A nanobody on the helix and strands of FABP1

A positively charged arginine, on a helix of the target, sits at the centre of this example. The target is FABP1 from Parachela, a member of the family of proteins that carry fatty acids inside cells. The binder is a nanobody, a single antibody domain with three variable loops, CDR1 to CDR3, held on a framework. No laboratory measurements were made: the structures and the binding outcomes alike are computational predictions.

Target, FABP1: MERKTASHNWSGVYKHESDDNLEAYERARAQQLTEEQLKVILDQHPVVEIRQDGDNFYMKTTLNFRPVQELKFTLGHEWFTTTPDGRKISNVFLVDGNRLIQRQTDEQENFIEYIREFKNDKMYLELRRGPVVARRCFKKVPGL

Starting nanobody: EVQLVESGGGLVQAGGSLRLSCVASGITLNNGYNAWYRQPPGNERDWVATIKESDKKYADSVKGRFTVSRDNAKNTLYLQMNSLEPEDTATYYCWDEVFKIWGQGTLVTVSS

Modelled complex:
Amino acid sequence: MERKTASHNWSGVYKHESDDNLEAYERARAQQLTEEQLKVILDQHPVVEIRQDGDNFYMKTTLNFRPVQELKFTLGHEWFTTTPDGRKISNVFLVDGNRLIQRQTDEQENFIEYIREFKNDKMYLELRRGPVVARRCFKKVPGL
Amino acid sequence: EVQLVESGGGLVQAGGSLRLSCVASGITLNNGYNAWYRQPPGNERDWVATIKESDKKYADSVKGRFTVSRDNAKNTLYLQMNSLEPEDTATYYCWDEVFKIWGQGTLVTVSS
């Protein structure tokens, strides 16, 4: 059951450890992906920092010690972004047990989800494009 | 090392012009979408302009004033901003579709 309030605190620093099926996902996601680009993508080892205060989150992704993405969000609170092709997309984060779900919905009510599952000292990011499913595994840095 | 670095921001008077640059390193800019977004103070990040191959698209608020371009030899995305107005004040971010990454931003302040 998806919820708008957190029952867990997932604050921590999570370092990329391994991938399952990422090549297939990236080929399905990105049109005209070159072999050079794919090699760079598959060799990336991002670090995800999560700071959580109740339902309020700050999430930062870093590559080679440089921030490349930052998000601030509150569970259940919708916000809008515009895709590069000019379409309006609704974003919301929800919680279902040990899963943090990012749902993106277009104007025709089609949606995609990015699911982060927290289990033991790991975070698993599920990426889906049609029938293709990939998982990225991140390990929490102790004491952080 | 994959990164996008924006530059060229600053303080400019209304009616003026600025050219922003976004240099990519660790990757080669390609035929996918590269885009400019901006975040006005206290507001959400808004789409500004996109280039894919030779196709260019603009938000209505900047059409005719802003031009996006890409120099593949220099691995650089540009945003030429003309006829600037105070409402153009924002931090401008470069974005790459292939890697789903943002630059760290460059501040543009347009004074009246």

Residues are numbered sequentially along each chain. The arginine is the target's R29. In the starting model, the backbones of the binder's E97 and V98, both in CDR3, hydrogen-bonded to it, while K100, also positively charged, lay against it. Nearby, F99 rested on the target's V40 and I41, and I101 on its V68. The backbone of W102 paired with that of V68, on a target strand. At the other end, the side chain of T50, in CDR2, hydrogen-bonded to the backbone of the target's P84, which Y33 and W95 also touched. Each design below was compared with the parent, the best design so far.

The first design carried the mutation I101K, in CDR3. It was expected to be a far weaker binder, and the parent was kept. I101 had lain against the target's V68, whereas K101 had no reliably modelled position. The likely reason is that a charged lysine is a poor partner for a nonpolar valine.

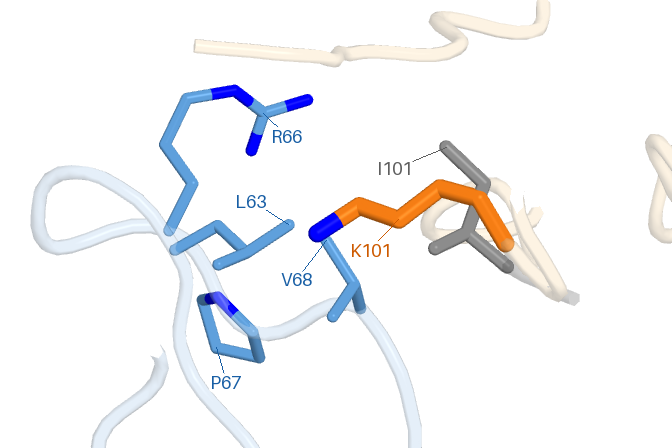
I101K laid onto the parent's pose, with the old side chain in gray, the new one in orange and the target's L63, R66, P67 and V68 in blue. In every panel, a dashed line is a polar contact in that particular model; only those that persist from model to model count as bonds in the text.

The next design had the mutation V98A, also in CDR3. The prediction was again of a far weaker binder than the parent, which stayed in place. V98 had hydrogen-bonded to the target's R29 through its backbone, which every amino acid has, yet A98 could not be placed with confidence. Perhaps the smaller alanine filled its space less well, though the contacts do not show this.

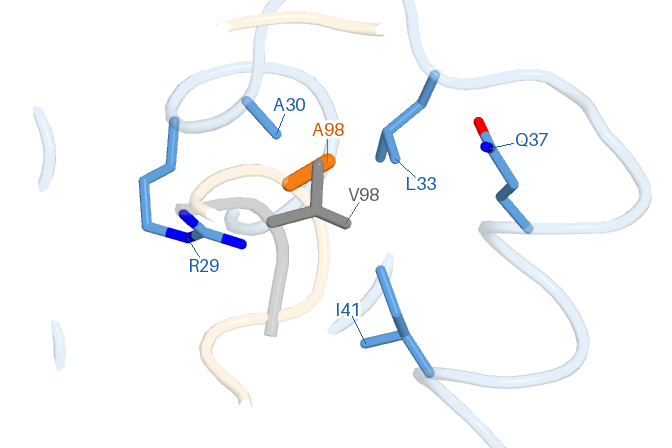
V98A, with the target's R29, A30, L33, Q37 and I41.

At the position facing the arginine, the mutation was K100Y. This design was expected to be a weaker binder, so the parent did not change. K100 had placed a like charge beside the target's R29; Y100 removed it, still lay against R29 and hydrogen-bonded to it. The backbone of T28 also gained a hydrogen bond to the target's Q37, while E1 lost its contact with N64. Tyrosine's bulk may have been the cost, but the contacts alone do not settle it.

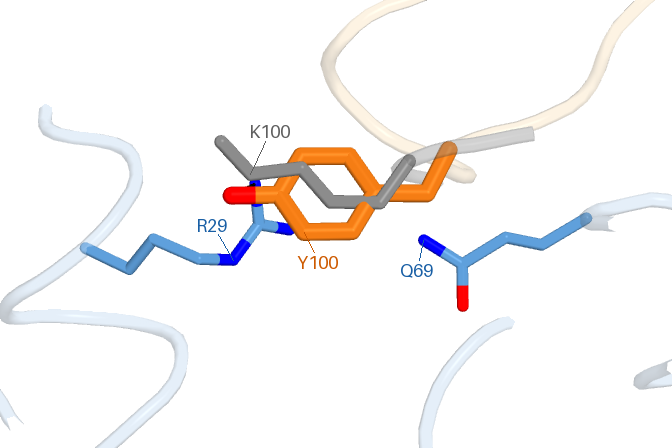
K100Y, with the target's R29 and Q69.

Another design changed the same residue, with the mutation K100P. It, too, was expected to be a weaker binder than the parent, which was retained. P100 made only slight contact with the target's R29. V98 now reached L33 and Q104 reached R66, but E1 lost N64 and I101 lost V68. Proline has no polar side chain to offer an arginine, which may be part of the reason.

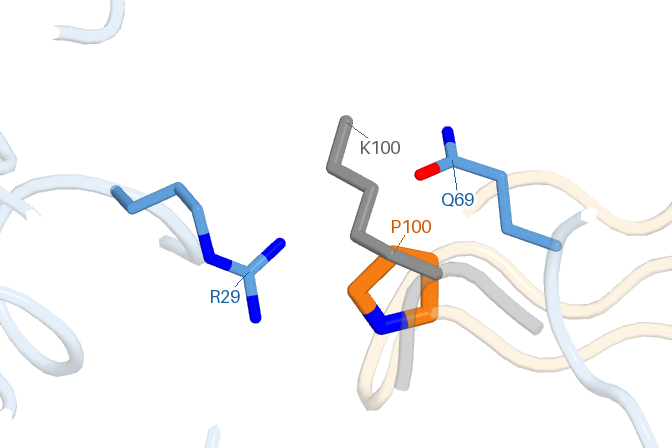
K100P, with the target's R29 and Q69.

In CDR2, the mutation was T50I. A far weaker binder was expected, and the parent stood. The side chain of T50 had hydrogen-bonded to the backbone of the target's P84, but I50 had no dependable placement. Isoleucine is similar in shape to threonine but has no hydroxyl, so the loss of that hydrogen bond is a reasonable explanation.

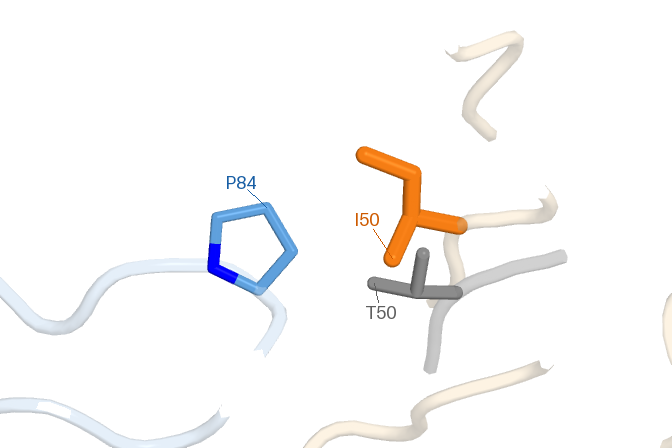
T50I, with the target's P84.

The mutation T28R came next, in CDR1. It was expected to bind about as well as the parent, and was not carried forward. T28 had only brushed the target's Q37, and R28 did the same. A residue with so little contact probably has little influence, even when its size and charge change.

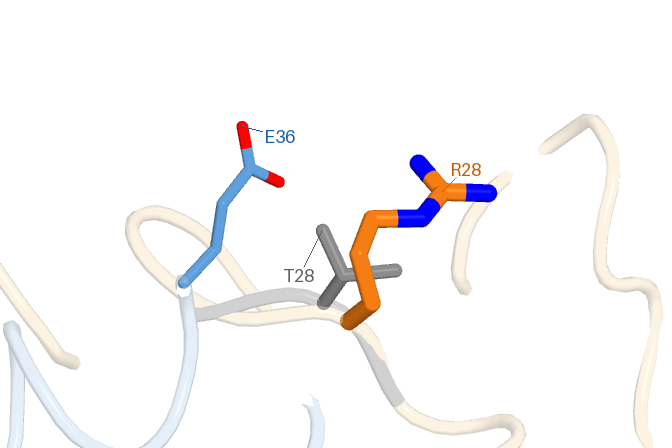
T28R, with the target's E36.

K57R, in CDR2, kept the positive charge. This design was expected to be neither a stronger nor a weaker binder, and the parent remained. K57 had made slight contact with the target's D85; the side chain of R57 hydrogen-bonded to that residue's backbone. N31 also gained a hydrogen bond to Q37, while W95 lost its contact with P84. The gains and the loss may have offset each other.

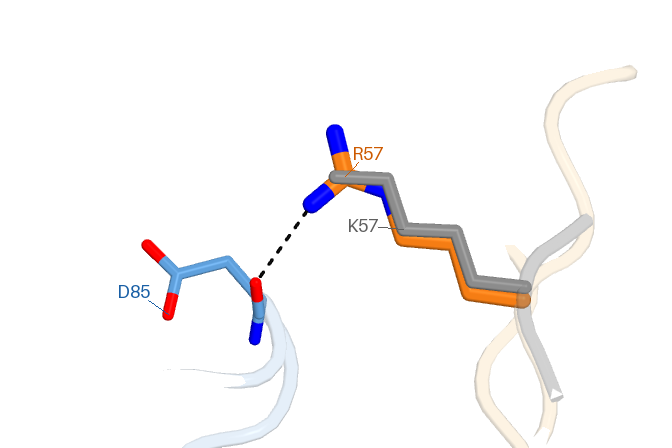
K57R, with the target's D85.

The mutation V98Y returned to CDR3. The design was expected to be a far weaker binder, leaving the parent unchanged. Where the backbone of V98 had bonded to the target's R29, Y98 had no trustworthy position. Tyrosine is much larger than valine, and may not have fitted there.

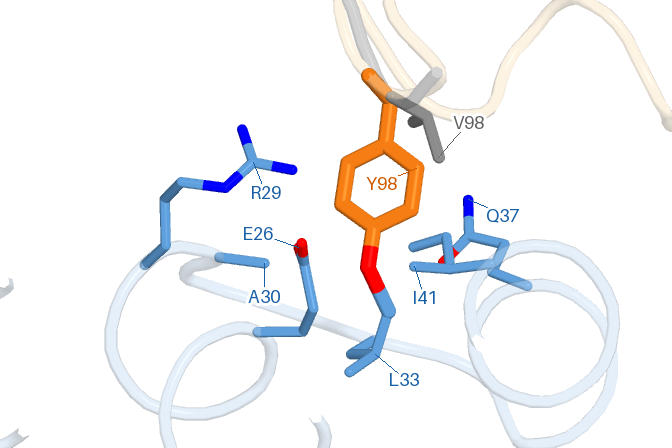
V98Y, with the target's E26, R29, A30, L33, Q37 and I41.

In CDR1, the mutation I27L exchanged one nonpolar side chain for another of the same size. The result was expected to be a weaker binder, and the parent was kept. Neither I27 nor L27 had a lasting contact with the target, so the contacts do not explain the drop. The different branching of leucine may have disturbed the loop itself.

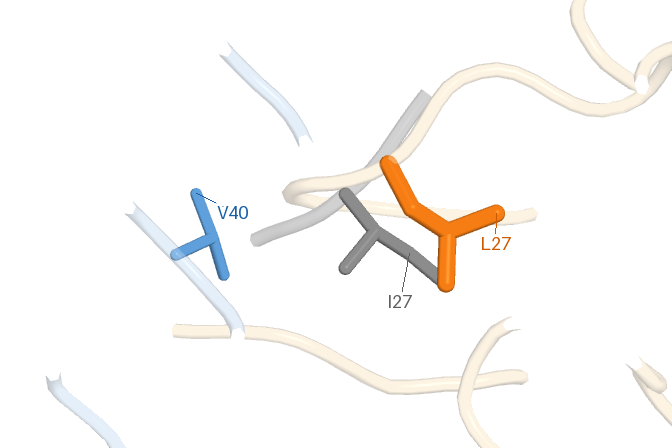
I27L, with the target's V40.

The mutation I101M revisited the CDR3 residue beside the target's V68. The design was expected to match the parent, which held its place. M101 lay against V68 just as I101 had. Both side chains are nonpolar, which probably explains why the exchange was tolerated.

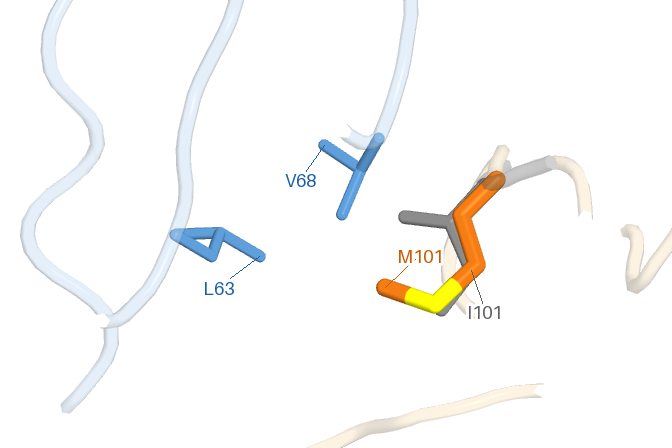
I101M, with the target's L63 and V68.

Another CDR1 mutation, N31L, replaced a polar side chain with a nonpolar one. It was expected to make a weaker binder than the parent, which went on unchanged. N31 had only grazed the target's Q32, and L31 could not be placed confidently. A greasy side chain near polar glutamine may be unfavorable, though so slight a contact is thin evidence.

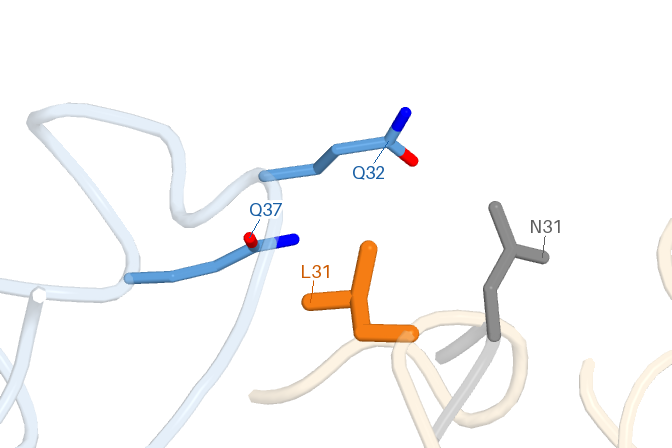
N31L, with the target's Q32 and Q37.

G26L, also in CDR1, put a side chain where there had been none. A weaker binder was expected, so the mutation was dropped. G26 and L26 both touched the target's V40 only lightly, and Q104 even gained a contact with R66. The contacts therefore do not account for the result; the added bulk may have strained the loop.

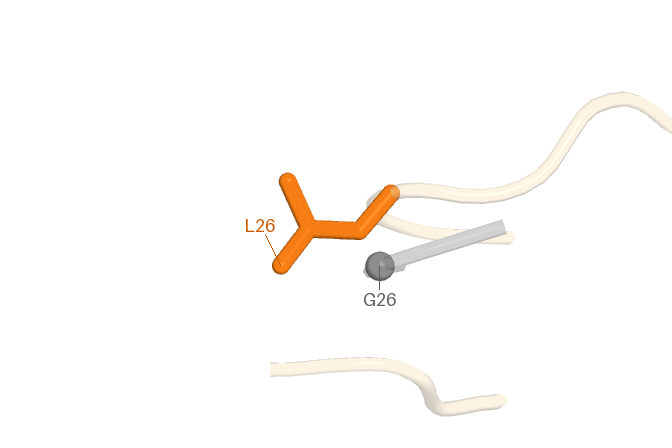
G26L, where no target residue is close enough to be drawn.

The mutation V98E placed a negative charge in CDR3. The design was expected to be a far weaker binder, and the parent was retained. V98 had bonded to the target's R29 through its backbone, but E98 had no dependable position. Opposite charges attract, yet that did not rescue the design in the prediction; a charged side chain may simply not suit this spot.

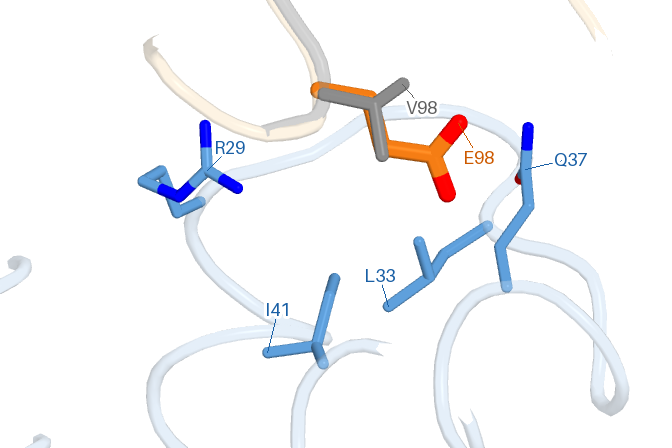
V98E laid onto the parent's pose, with the target's R29, L33, Q37 and I41.

One residue earlier in the loop, the mutation was E97G. This design was expected to be a stronger binder, and it became the new parent. The backbone of residue 97 hydrogen-bonded to the target's R29 both before and after. W102 gained contact with V68, and Q104 with P67. Since the glutamate side chain had made no evident contact, losing it probably cost little, though why the design improved is less clear.

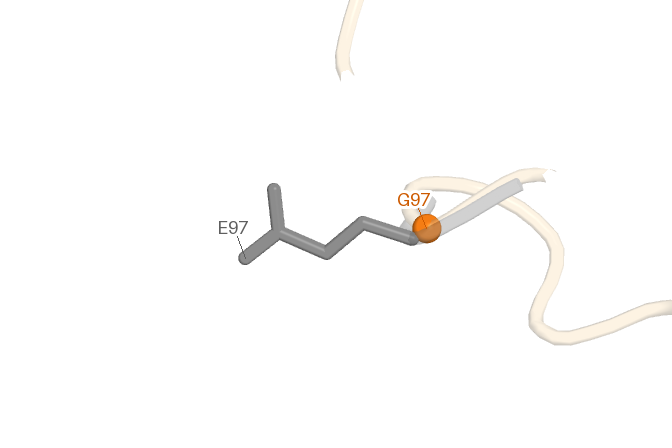
E97G, where no target residue is close enough to be drawn.

On that new parent, the mutation K100Q was made. It was expected to be a stronger binder still, and it was carried forward. K100 had set its positive charge against that of the target's R29. Q100 stayed against R29 and hydrogen-bonded to it. A neutral, polar side chain likely suits an arginine better than a lysine does, and glutamine is less bulky than the tyrosine tried earlier.

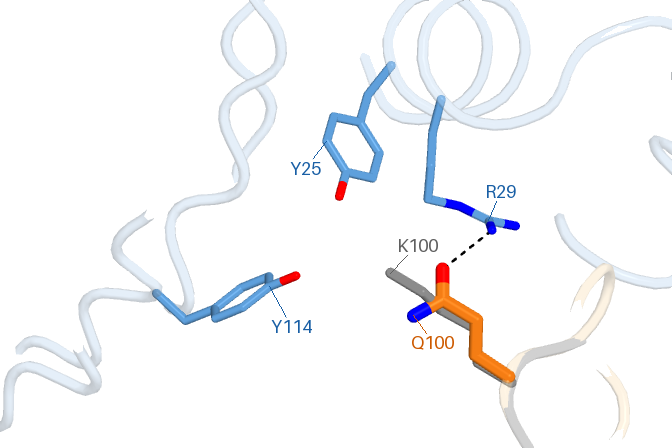
K100Q, with the target's Y25, R29 and Y114.

The mutation Y33T, in CDR1, was then added to this parent. A stronger binder was expected once more, and the mutation was kept. Y33 had lain against the target's P84, while the smaller T33 scarcely met it. The contacts do not explain a gain that came with less contact; the tyrosine may have fitted poorly there.

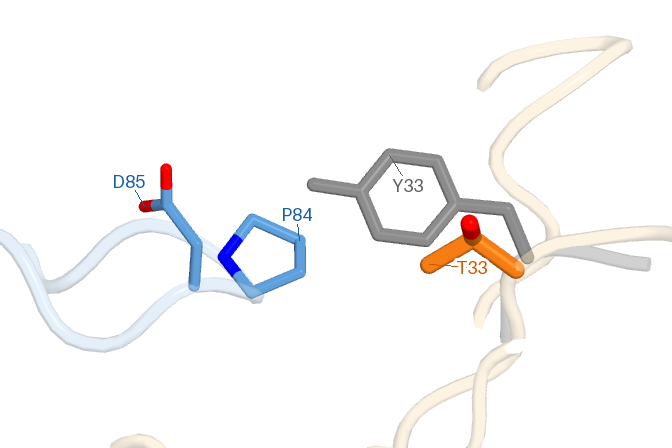
Y33T, with the target's P84 and D85.

That design, carrying E97G, K100Q and Y33T, was the best of all, and is expected to be a far stronger binder than the starting nanobody.

Final nanobody: EVQLVESGGGLVQAGGSLRLSCVASGITLNNGTNAWYRQPPGNERDWVATIKESDKKYADSVKGRFTVSRDNAKNTLYLQMNSLEPEDTATYYCWDGVFQIWGQGTLVTVSS

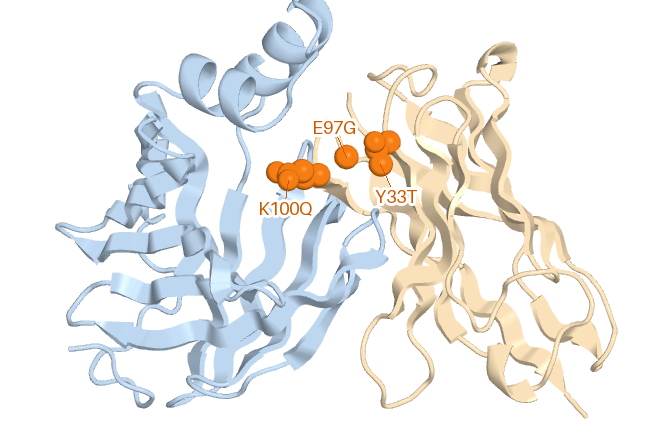
The whole final complex, with the target in pale blue, the binder in pale orange and the side chains that differ from the start as orange spheres.

What the predictions favor is a CDR3 that meets the target's R29 without a competing positive charge. Position 100 did best with glutamine, neutral and able to hydrogen-bond; tyrosine also hydrogen-bonded but fell short, as did proline, though both were tried before E97G was in place. Position 97 seems to need only its backbone, and glycine was favored. Position 98 is best left as valine, since alanine, tyrosine and glutamate were all predicted to be far worse. Position 101 needs a nonpolar side chain against V68: isoleucine and methionine served equally well, and lysine did not.

At P84, the predictions favor keeping the hydroxyl of T50 and a small threonine at position 33. In CDR1, G26, I27 and N31 are better left alone, despite their slight or absent contacts, while positions 28 and 57 tolerated arginine without benefit. F99 against V40 and I41, W47 against T82 and G86, and the backbone pairing of W102 with V68 all persist in the final model, but were never tested by mutation. The main things to avoid are a positive charge beside R29, a charge against V68 and any of the tested replacements for V98.